The binder covers a largely helical surface of 5-carboxymethyl-2-hydroxymuconate isomerase from Endozoicomonas montiporae. Two helical stretches form the site, with hydrophobic side chains set among polar and mostly acidic ones. The binder is a nanobody of 118 residues, numbered sequentially along the chain, as is the target. The structures and binding effects described here all come from computational prediction, not measurement.

Target sequence: MPHLIIDYSSNLEPHADFNELFESVQGYIEQSSLFPLTGLRCRAFASDHHHITSGDSQYAYVHVNFRIGAGRTVEQLKQSGEAINRLLLDWLEPVNTRGQIICALSFEITQIDSGLSWKHNPVRAHMARH

Starting nanobody: QVQLQESGGGLVQAGGSLRLSCAASGSGATGLETGWYRQAPGKEREFVAAILLVGTTNYADSVKGRFTISRDNAKNTVYLQMNSLKPEDTAVYYCAVTRGPSGNKRYWGQGTQVTVSS

Modelled complex:
């Protein structure tokens, strides 16, 4: 159900720990009780061909999309966005403080149409059996 | 790596108040949970209060109604307001930040002494 989808410039790769970020997002999902943990899907894709602002090779980007189903209020969505954004900024803070590359962040939530969504989740059944 | 600095401890008479601060800096300053623990001499460290990333607060039964945890996100600082202090509240108070699920990445401050005299 919740997808965390990341695309980023490949020059970010040596400077950022994506597994650390994914673990923190899992922790948020568990705390919030707004989204099913069994539906959490985190993934990241490197762009080898990119141009950021002036094209200077020390510029990098990371783009994050949190894709969710319907059924949350605008206030719940804003609270989720603020919490995840704080985790993202904290995750990038050492990269931008060290300054070998300068990484821009963009983050949004996408709510999908429930009438145009089909799911098959054997992970939930497997977790229930231990 | 996250660094935690506690302040606000000291000596206070029973019935008095203190406000503890936990300032977080460095990488990972925003955690999934920030909490206060305390340890009296010869005893195990025990949970006092916590505030979660989502804003939920939890308290040990022994401090409910007397202690309040709060957070200032702009300063990366978590506070423990301690009212109606009792001699049994005497302990070293530790701030801790938890960054991983199930508490597997917890980082501790150095502690601040709270002493409540009768």
């Amino acid at each position: 159900m919740p997808h965390l989808i990341i695309d980023y410039s490949s020059n970010l790769e040596p400077h950022a720990d994506f597994n650390e970020l994914f673990e923190s997002v899992q922790g948020y999902i568990e705390q919030s009780s707004l989204f099913p943990l069994t539906g959490l899907r985190c993934r990241a894709f490197a762009s080898d061909h990119h141009h950021i602002t002036s094209g200077d090779s020390q510029y990098a980007y990371v783009h994050v999309n949190f894709r969710i189903g319907a059924g949350r209020t605008v206030e719940q969505l804003k609270q989720s966005g603020e919490a995840i954004n704080r985790l993202l900024l904290d995750w990038l803070e050492p990269v931008n403080t060290r300054g070998q590359i300068i990484c821009a962040l963009s983050f949004e939530i996408t709510q999908i149409d429930s009438g145009l969504s089909w799911k098959h989740n054997p992970v939930r059944a497997h977790m229930a059996r231990h | 790596q996250v660094q935690l600095q506690e302040s606000g401890g000291g000596l206070v008479q029973a019935g008095g108040s203190l406000r503890l601060s936990c300032a977080a800096s460095g990488s990972g300053a925003t955690g999934l949970e920030t909490g206060w623990y305390r340890q009296a001499p010869g005893k195990e460290r025990e949970f006092v209060a916590a505030i979660l990333l989502v804003g939920t607060t939890n308290y040990a039964d022994s401090v409910k109604g007397r202690f309040t945890i709060s957070r200032d996100n702009a300063k990366n600082t978590v506070y423990l307001q301690m009212n109606s202090l009792k001699p049994e509240d005497t302990a070293v108070y530790y701030c801790a930040v938890t960054r991983g699920p199930s508490g597997n990445k917890r980082y501790w401050g150095q502690g601040t002494q709270v002493t409540v005299s009768s």

In the starting model, CDR1 runs past the target's Asp90, CDR2 lies against its Tyr28 and Gln31, and CDR3 reaches its Glu20 and Glu23. Every substitution is made in the binder, and each variant is built on and compared with the running best, initially the starting design.

## Val54His

Val54His is predicted to impair binding severely. The CDR2 valine packs against the target's Tyr28, Gln31 and Ser32 and hydrogen-bonds to Gln31 through the backbone, whereas the histidine variant has no reliable pose. A larger, more polar ring probably fits poorly where the compact valine sits.

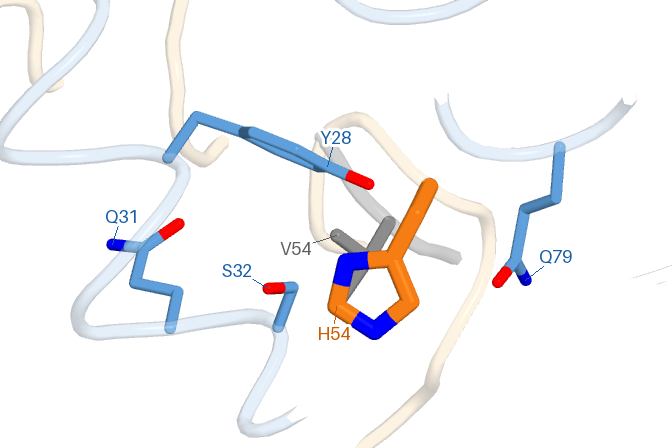
Val54His beside target Tyr28, Gln31 and Ser32, with the old side chain in gray, the new one in orange and target residues in blue. The close-ups each come from a single predicted structure, whose polar contacts are dashed; the discussion ignores those that don't recur across predictions.

## Ser102Asp

Ser102Asp brings a large predicted loss. This CDR3 serine has no consistent contact with the target, yet with aspartate the model cannot place the binder with confidence. Lost contacts at this position cannot explain the result, but an added negative charge may be repelled by the acidic surface nearby.

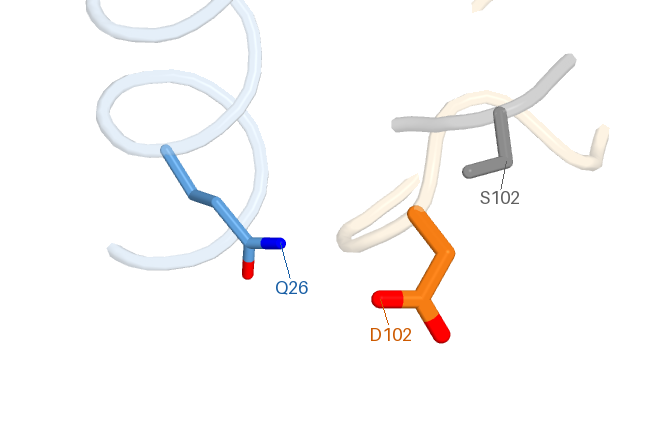
Ser102Asp laid onto the earlier pose, near target Gln26.

## Ser27Thr + Leu52Val

The Ser27Thr + Leu52Val variant underperforms in silico. Ser27 in CDR1 rests on the target's Pro94 and Leu52 in CDR2 on its Gln31; after the change, the pose is uncertain. Both new side chains branch at the beta carbon, which could disturb the loops, but their effects cannot be separated.

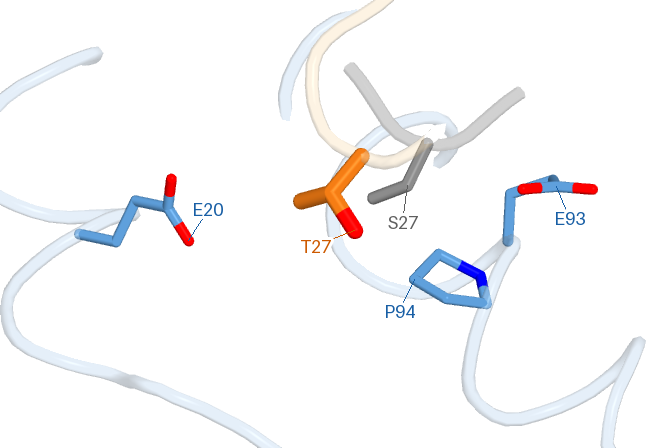
Ser27Thr with target Glu20, Glu93 and Pro94.

## Ala29Ser

Ala29Ser leaves predicted binding essentially unchanged, and the starting design remains the running best. Either CDR1 residue hydrogen-bonds to the target's Asp90 through the backbone, so the added hydroxyl seems to offer little. Elsewhere, the binder's Leu32 gains packing on target Tyr28, while its Val54 loses the backbone bond to target Gln31.

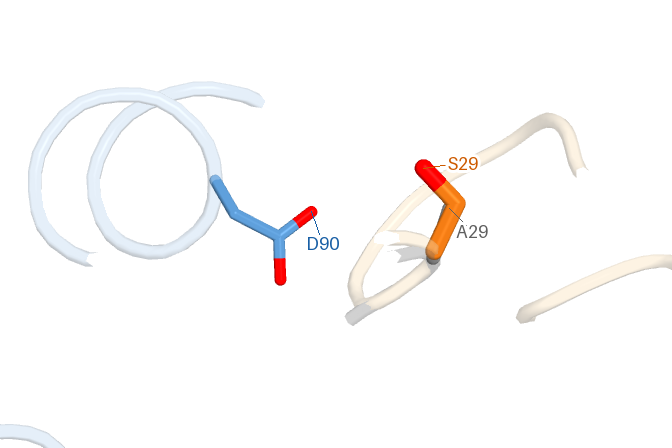
Ala29Ser beside target Asp90.

## Ala29Lys + Leu32Ile + Leu52Ile

With Ala29Lys + Leu32Ile + Leu52Ile, the nanobody is far less likely to bind, by the model. Previously, Ala29 bonds to target Asp90, Leu32 in CDR1 packs on target Gly27 and makes a backbone bond to Gln31, and Leu52 also rests on that glutamine. No dependable pose remains. Isoleucine preserves hydrophobicity but alters shape, although the long, charged lysine could equally be responsible.

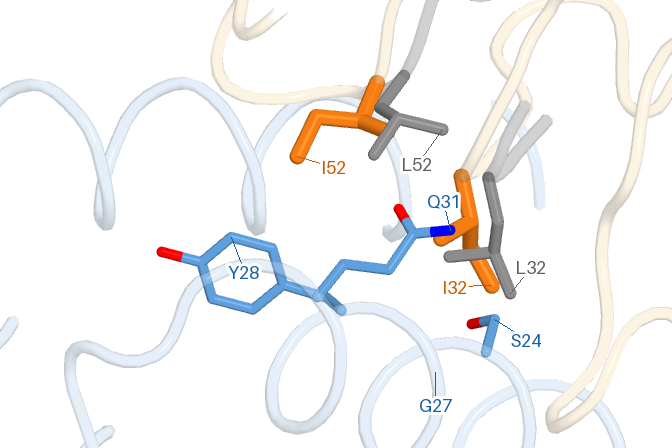
Leu32Ile and Leu52Ile with target Ser24, Gly27, Tyr28 and Gln31.

## Leu52Ile + Leu53Phe + Val54Leu

Leu52Ile + Leu53Phe + Val54Leu gives a poorer predicted binder. The original CDR2 residues all contact the target's Gln31, and Leu53 also packs on its Tyr28, Ala83 and Leu87, spanning both helical stretches. The variant cannot be positioned reliably. All three replacements are hydrophobic and two are larger, suggesting that this patch requires a particular fit as well as nonpolar character.

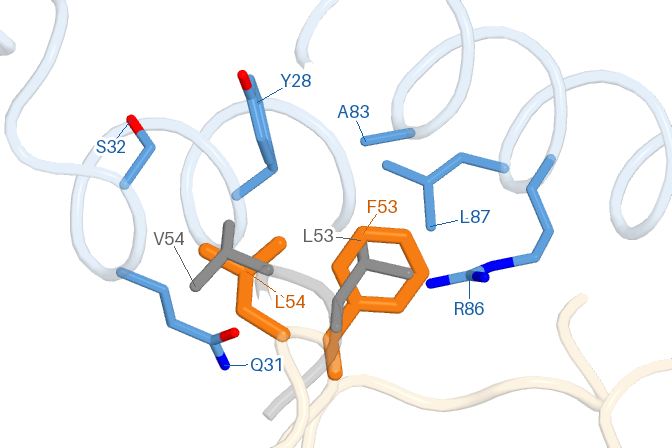
Leu53Phe and Val54Leu among target Tyr28, Gln31, Ser32, Ala83, Arg86 and Leu87.

## Leu32Arg

A large predicted loss follows Leu32Arg. Leucine lies against the target's Gly27, whose lack of a side chain lets a nonpolar group approach the helix closely. Arginine yields no convincing pose, plausibly because its long, charged side chain is hard to accommodate there, despite the acidic surroundings.

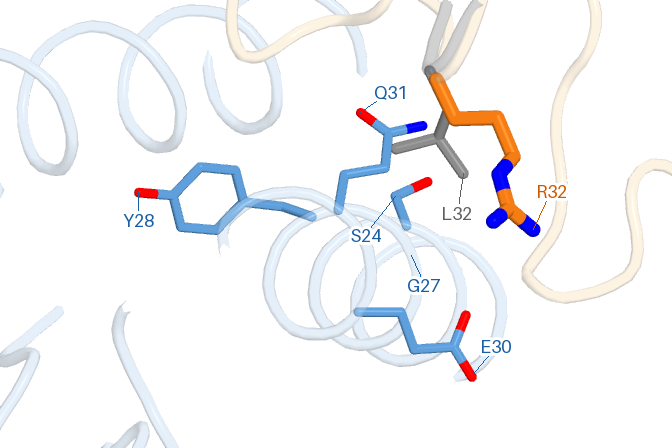
Leu32Arg near target Ser24, Gly27, Tyr28, Glu30 and Gln31.

## Gly28Val

Gly28Val is predicted to improve binding and becomes the running best. The CDR1 glycine makes a backbone hydrogen bond to target Asp90, whereas valine only grazes Asp90 and Glu93. The binder's Gly31 now bonds to Asp90 through its backbone, and Leu32 gains packing on target Tyr28. In exchange, Ser27 and Thr30 lose packing on target Pro94 and Asp90, respectively. The benefit therefore seems indirect, perhaps because the less flexible valine favors a different seating of the loop.

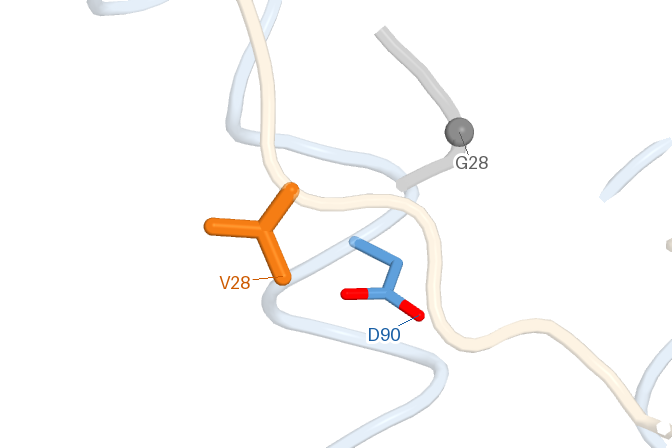
Gly28Val near target Asp90, with the old binder laid onto the new pose.

## Leu32Gln

Leu32Gln underperforms by a wide margin in silico. In the running best, this leucine packs against the target's Ser24, Gly27, Tyr28 and Leu87; with glutamine, the binder's placement is unresolved. Glutamine is neutral and similar in size, so the likely cost is a polar amide in a mostly nonpolar contact.

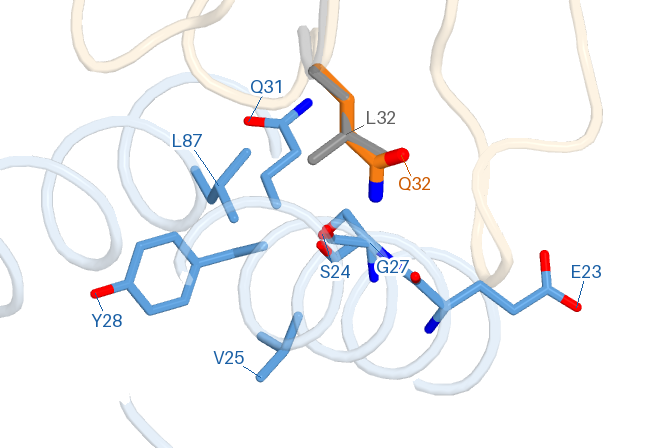
Leu32Gln laid onto the earlier pose, with target Ser24, Gly27, Tyr28, Gln31 and Leu87.

## Thr34Lys + Arg99Lys

Thr34Lys + Arg99Lys produces a predicted gain, and both substitutions are carried forward. Neither residue at CDR1 position 34 contacts the target steadily. In CDR3, Arg99 by now only brushes the target's Glu20, Ser24, Asp90 and Trp91, and lysine brushes just Glu20 and Ser24. These contacts do not explain the gain, though the extra positive charge at position 34 may suit an acidic site.

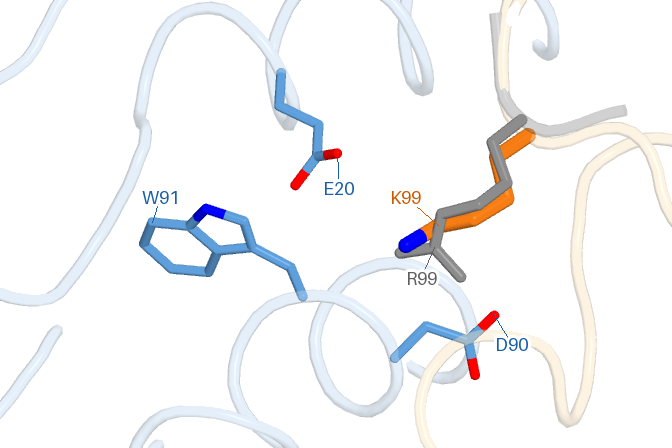
Arg99Lys near target Glu20, Asp90 and Trp91.

## Leu32Glu

Leu32Glu makes a much poorer predicted binder. Leucine's packing on target Ser24, Gly27, Tyr28 and Leu87 gives way to an uncertain pose. Positive, neutral polar and negative replacements have now each fared badly alone, which points to a need for a hydrophobic side chain here.

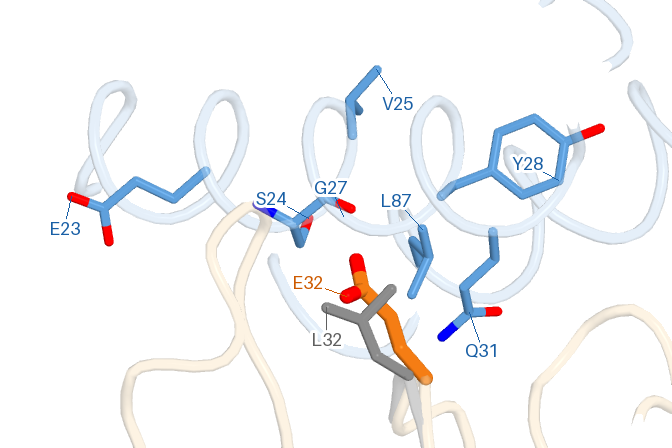
Leu32Glu laid onto the earlier pose, with target Ser24, Gly27, Tyr28, Gln31 and Leu87.

## Val54Pro + Lys99Arg

By the model, Val54Pro + Lys99Arg makes binding much less likely. Val54 packs on target Tyr28, Gln31 and Ser32, while Lys99 makes only marginal contacts; the variant has no well-defined pose. Proline restricts the backbone and lacks an amide hydrogen, so it could disrupt the hydrogen bond to Gln31. It is the likelier cause, since earlier designs accommodate arginine at position 99, but it is not tested alone.

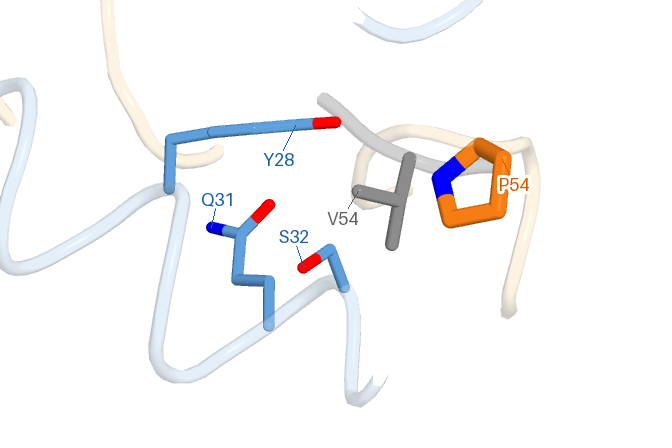
Val54Pro laid onto the earlier pose, beside target Tyr28, Gln31 and Ser32.

## Val28Gly + Thr98Glu

Val28Gly + Thr98Glu is predicted to impair binding markedly. Position 28 only skims target Asp90 with either residue, and CDR3 position 98 has no steady contact before or after. The pose nevertheless shifts, and the binder's Leu32 loses its packing on target Leu87. Restored flexibility in CDR1, the new negative charge, or both may be responsible.

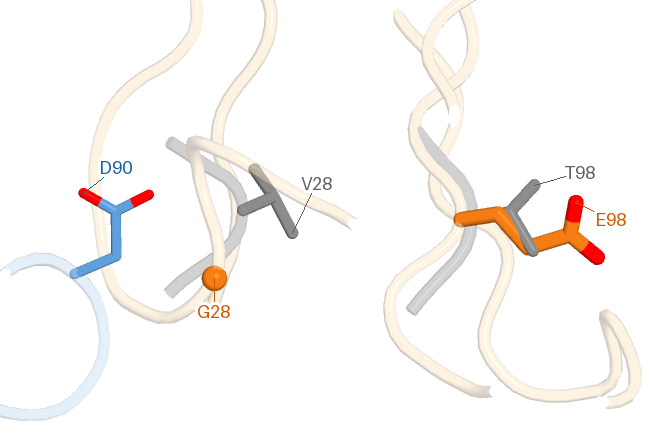
Val28Gly + Thr98Glu with target Asp90, the old binder laid onto the new pose.

## Thr30Gln

Thr30Gln results in a predicted loss. The CDR1 threonine packs on target Arg86 and makes a backbone hydrogen bond to Asp90. Glutamine keeps both and adds packing on Asp90, but the binder's framework residue Asn73 loses its contact with Arg86. The longer side chain may thus gain a local contact at the expense of the surrounding fit.

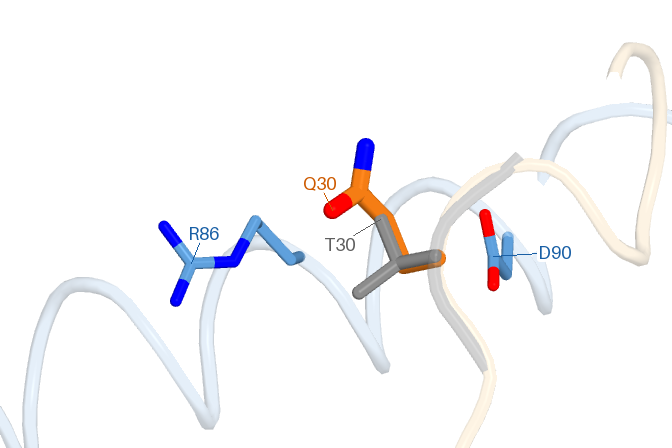
Thr30Gln beside target Arg86 and Asp90.

## Ser27Gly + Thr30Ile + Leu32Asn

The Ser27Gly + Thr30Ile + Leu32Asn variant is a far poorer predicted binder. In the running best, Ser27 rests on target Pro94, Thr30 engages target Arg86 and Asp90, and Leu32 covers the patch around target Tyr28. The model finds no trustworthy pose for the variant. Asparagine at position 32 fits the pattern of other polar replacements, although the accompanying changes may contribute.

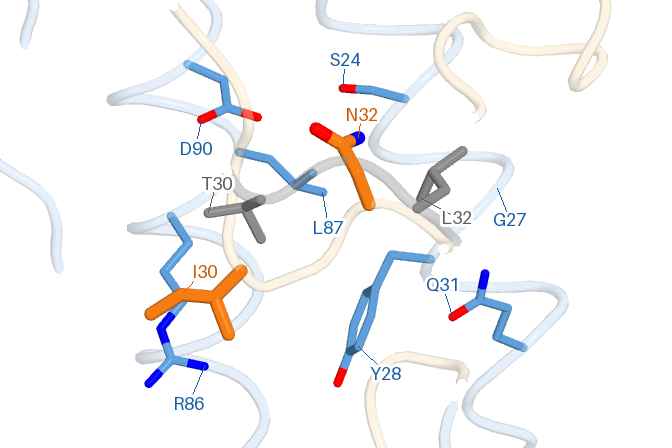
Leu32Asn and Thr30Ile laid onto the earlier pose, with target Gly27, Tyr28, Arg86, Leu87 and Asp90.

## Leu52Gln + Thr98Ser + Ser102Arg

Leu52Gln + Thr98Ser + Ser102Arg outperforms the running best in silico and replaces it. Gln52 packs on target Gln31 as leucine does, and position 98 still makes no regular contact. Arg102 forms a salt bridge with target Glu30, where serine has no steady partner. That bridge is a plausible source of the gain and agrees with the poor showing of aspartate here, but no variant isolates it.

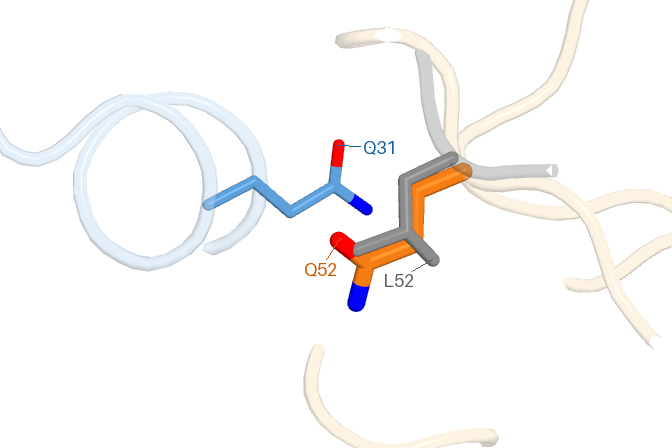
Leu52Gln against target Gln31.

## Gly100Thr + Asn104Gly

Gly100Thr + Asn104Gly gives a better predicted binder, and both CDR3 substitutions are kept. Thr100 packs on target Glu23, where glycine has no steady contact, while position 104 gives up a slight contact with that glutamate. The binder's Lys105 trades its salt bridge with Glu23 for bridges with target Asp17 and Glu20, and also packs on Glu20. Together, the changes appear to fit the loop more closely to this acidic patch.

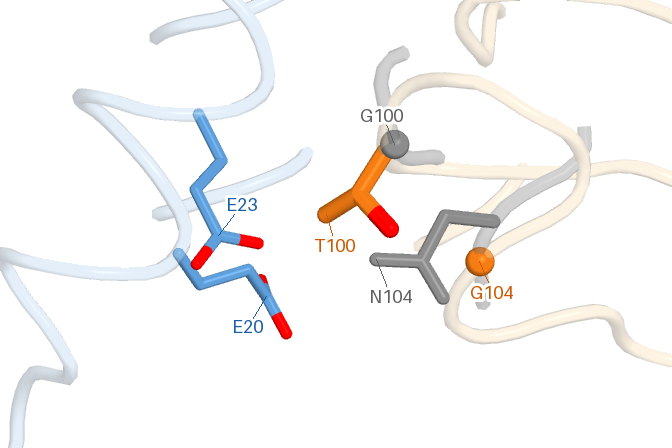
Gly100Thr and Asn104Gly near target Glu20 and Glu23.

## Ser27Asp + Thr100Ser

Ser27Asp + Thr100Ser incurs a large predicted loss and is not retained. Ser27 packs on target Pro94 and makes a backbone bond to Glu93; aspartate keeps only the packing and sits close to the like-charged target Glu20. Ser100, lacking threonine's methyl group, scarcely reaches target Glu23. The binder's Thr30 gains a hydrogen bond to target Asp90, but Lys105 loses its bridge to target Asp17 and its packing on Glu20. Repulsion and looser CDR3 packing may both contribute.

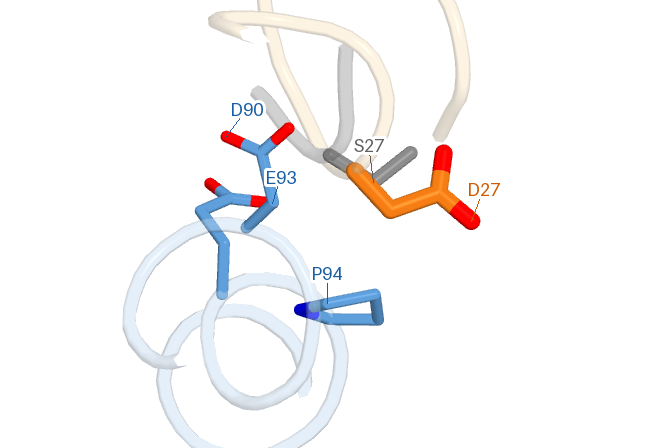
Ser27Asp with target Asp90, Glu93 and Pro94.

## The resulting design and its site

The best design overall carries Gly28Val + Thr34Lys + Leu52Gln + Thr98Ser + Arg99Lys + Gly100Thr + Ser102Arg + Asn104Gly. It is a far better predicted binder than the starting nanobody, and its interface is modelled with confidence.

Final nanobody: QVQLQESGGGLVQAGGSLRLSCAASGSVATGLEKGWYRQAPGKEREFVAAIQLVGTTNYADSVKGRFTISRDNAKNTVYLQMNSLKPEDTAVYYCAVSKTPRGGKRYWGQGTQVTVSS

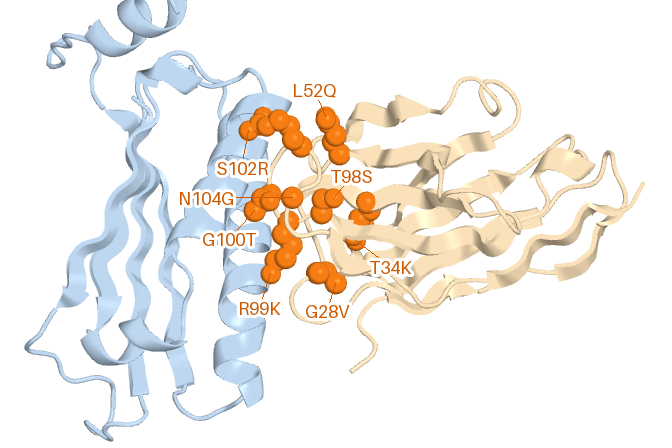
The final complex, with the target in pale blue, the binder in pale orange and side chains that differ from the start as orange spheres.

At the center of the site, the predictions favor aliphatic side chains of the original size and shape: Leu32 on target Gly27, Tyr28 and Gln31, Leu53 on target Ala83 and Leu87, and Val54 on target Tyr28, Gln31 and Ser32. All three also make backbone hydrogen bonds to Gln31, against which binder position 52 can accommodate a polar glutamine. In CDR1, the favored arrangement has valine at position 28, serine at 27 against target Glu93 and Pro94, and a compact threonine at 30, whose backbone joins that of Gly31 in bonding to target Asp90.

Along the acidic edge, the predictions favor positive charge in CDR3, although these residues arrive in combinations or are present from the start. In the final model, Lys99 pairs with target Glu20, Arg102 with target Glu30, and Lys105 with target Asp17 and Glu20, while Thr100 and Pro101 pack on target Glu23. The model disfavors polar or charged residues at binder position 32, histidine at 54, glutamine at 30 and aspartate at 102. Evidence from combined substitutions also argues, less firmly, against added bulk or proline in CDR2 and against acidic residues at positions 27 and 98.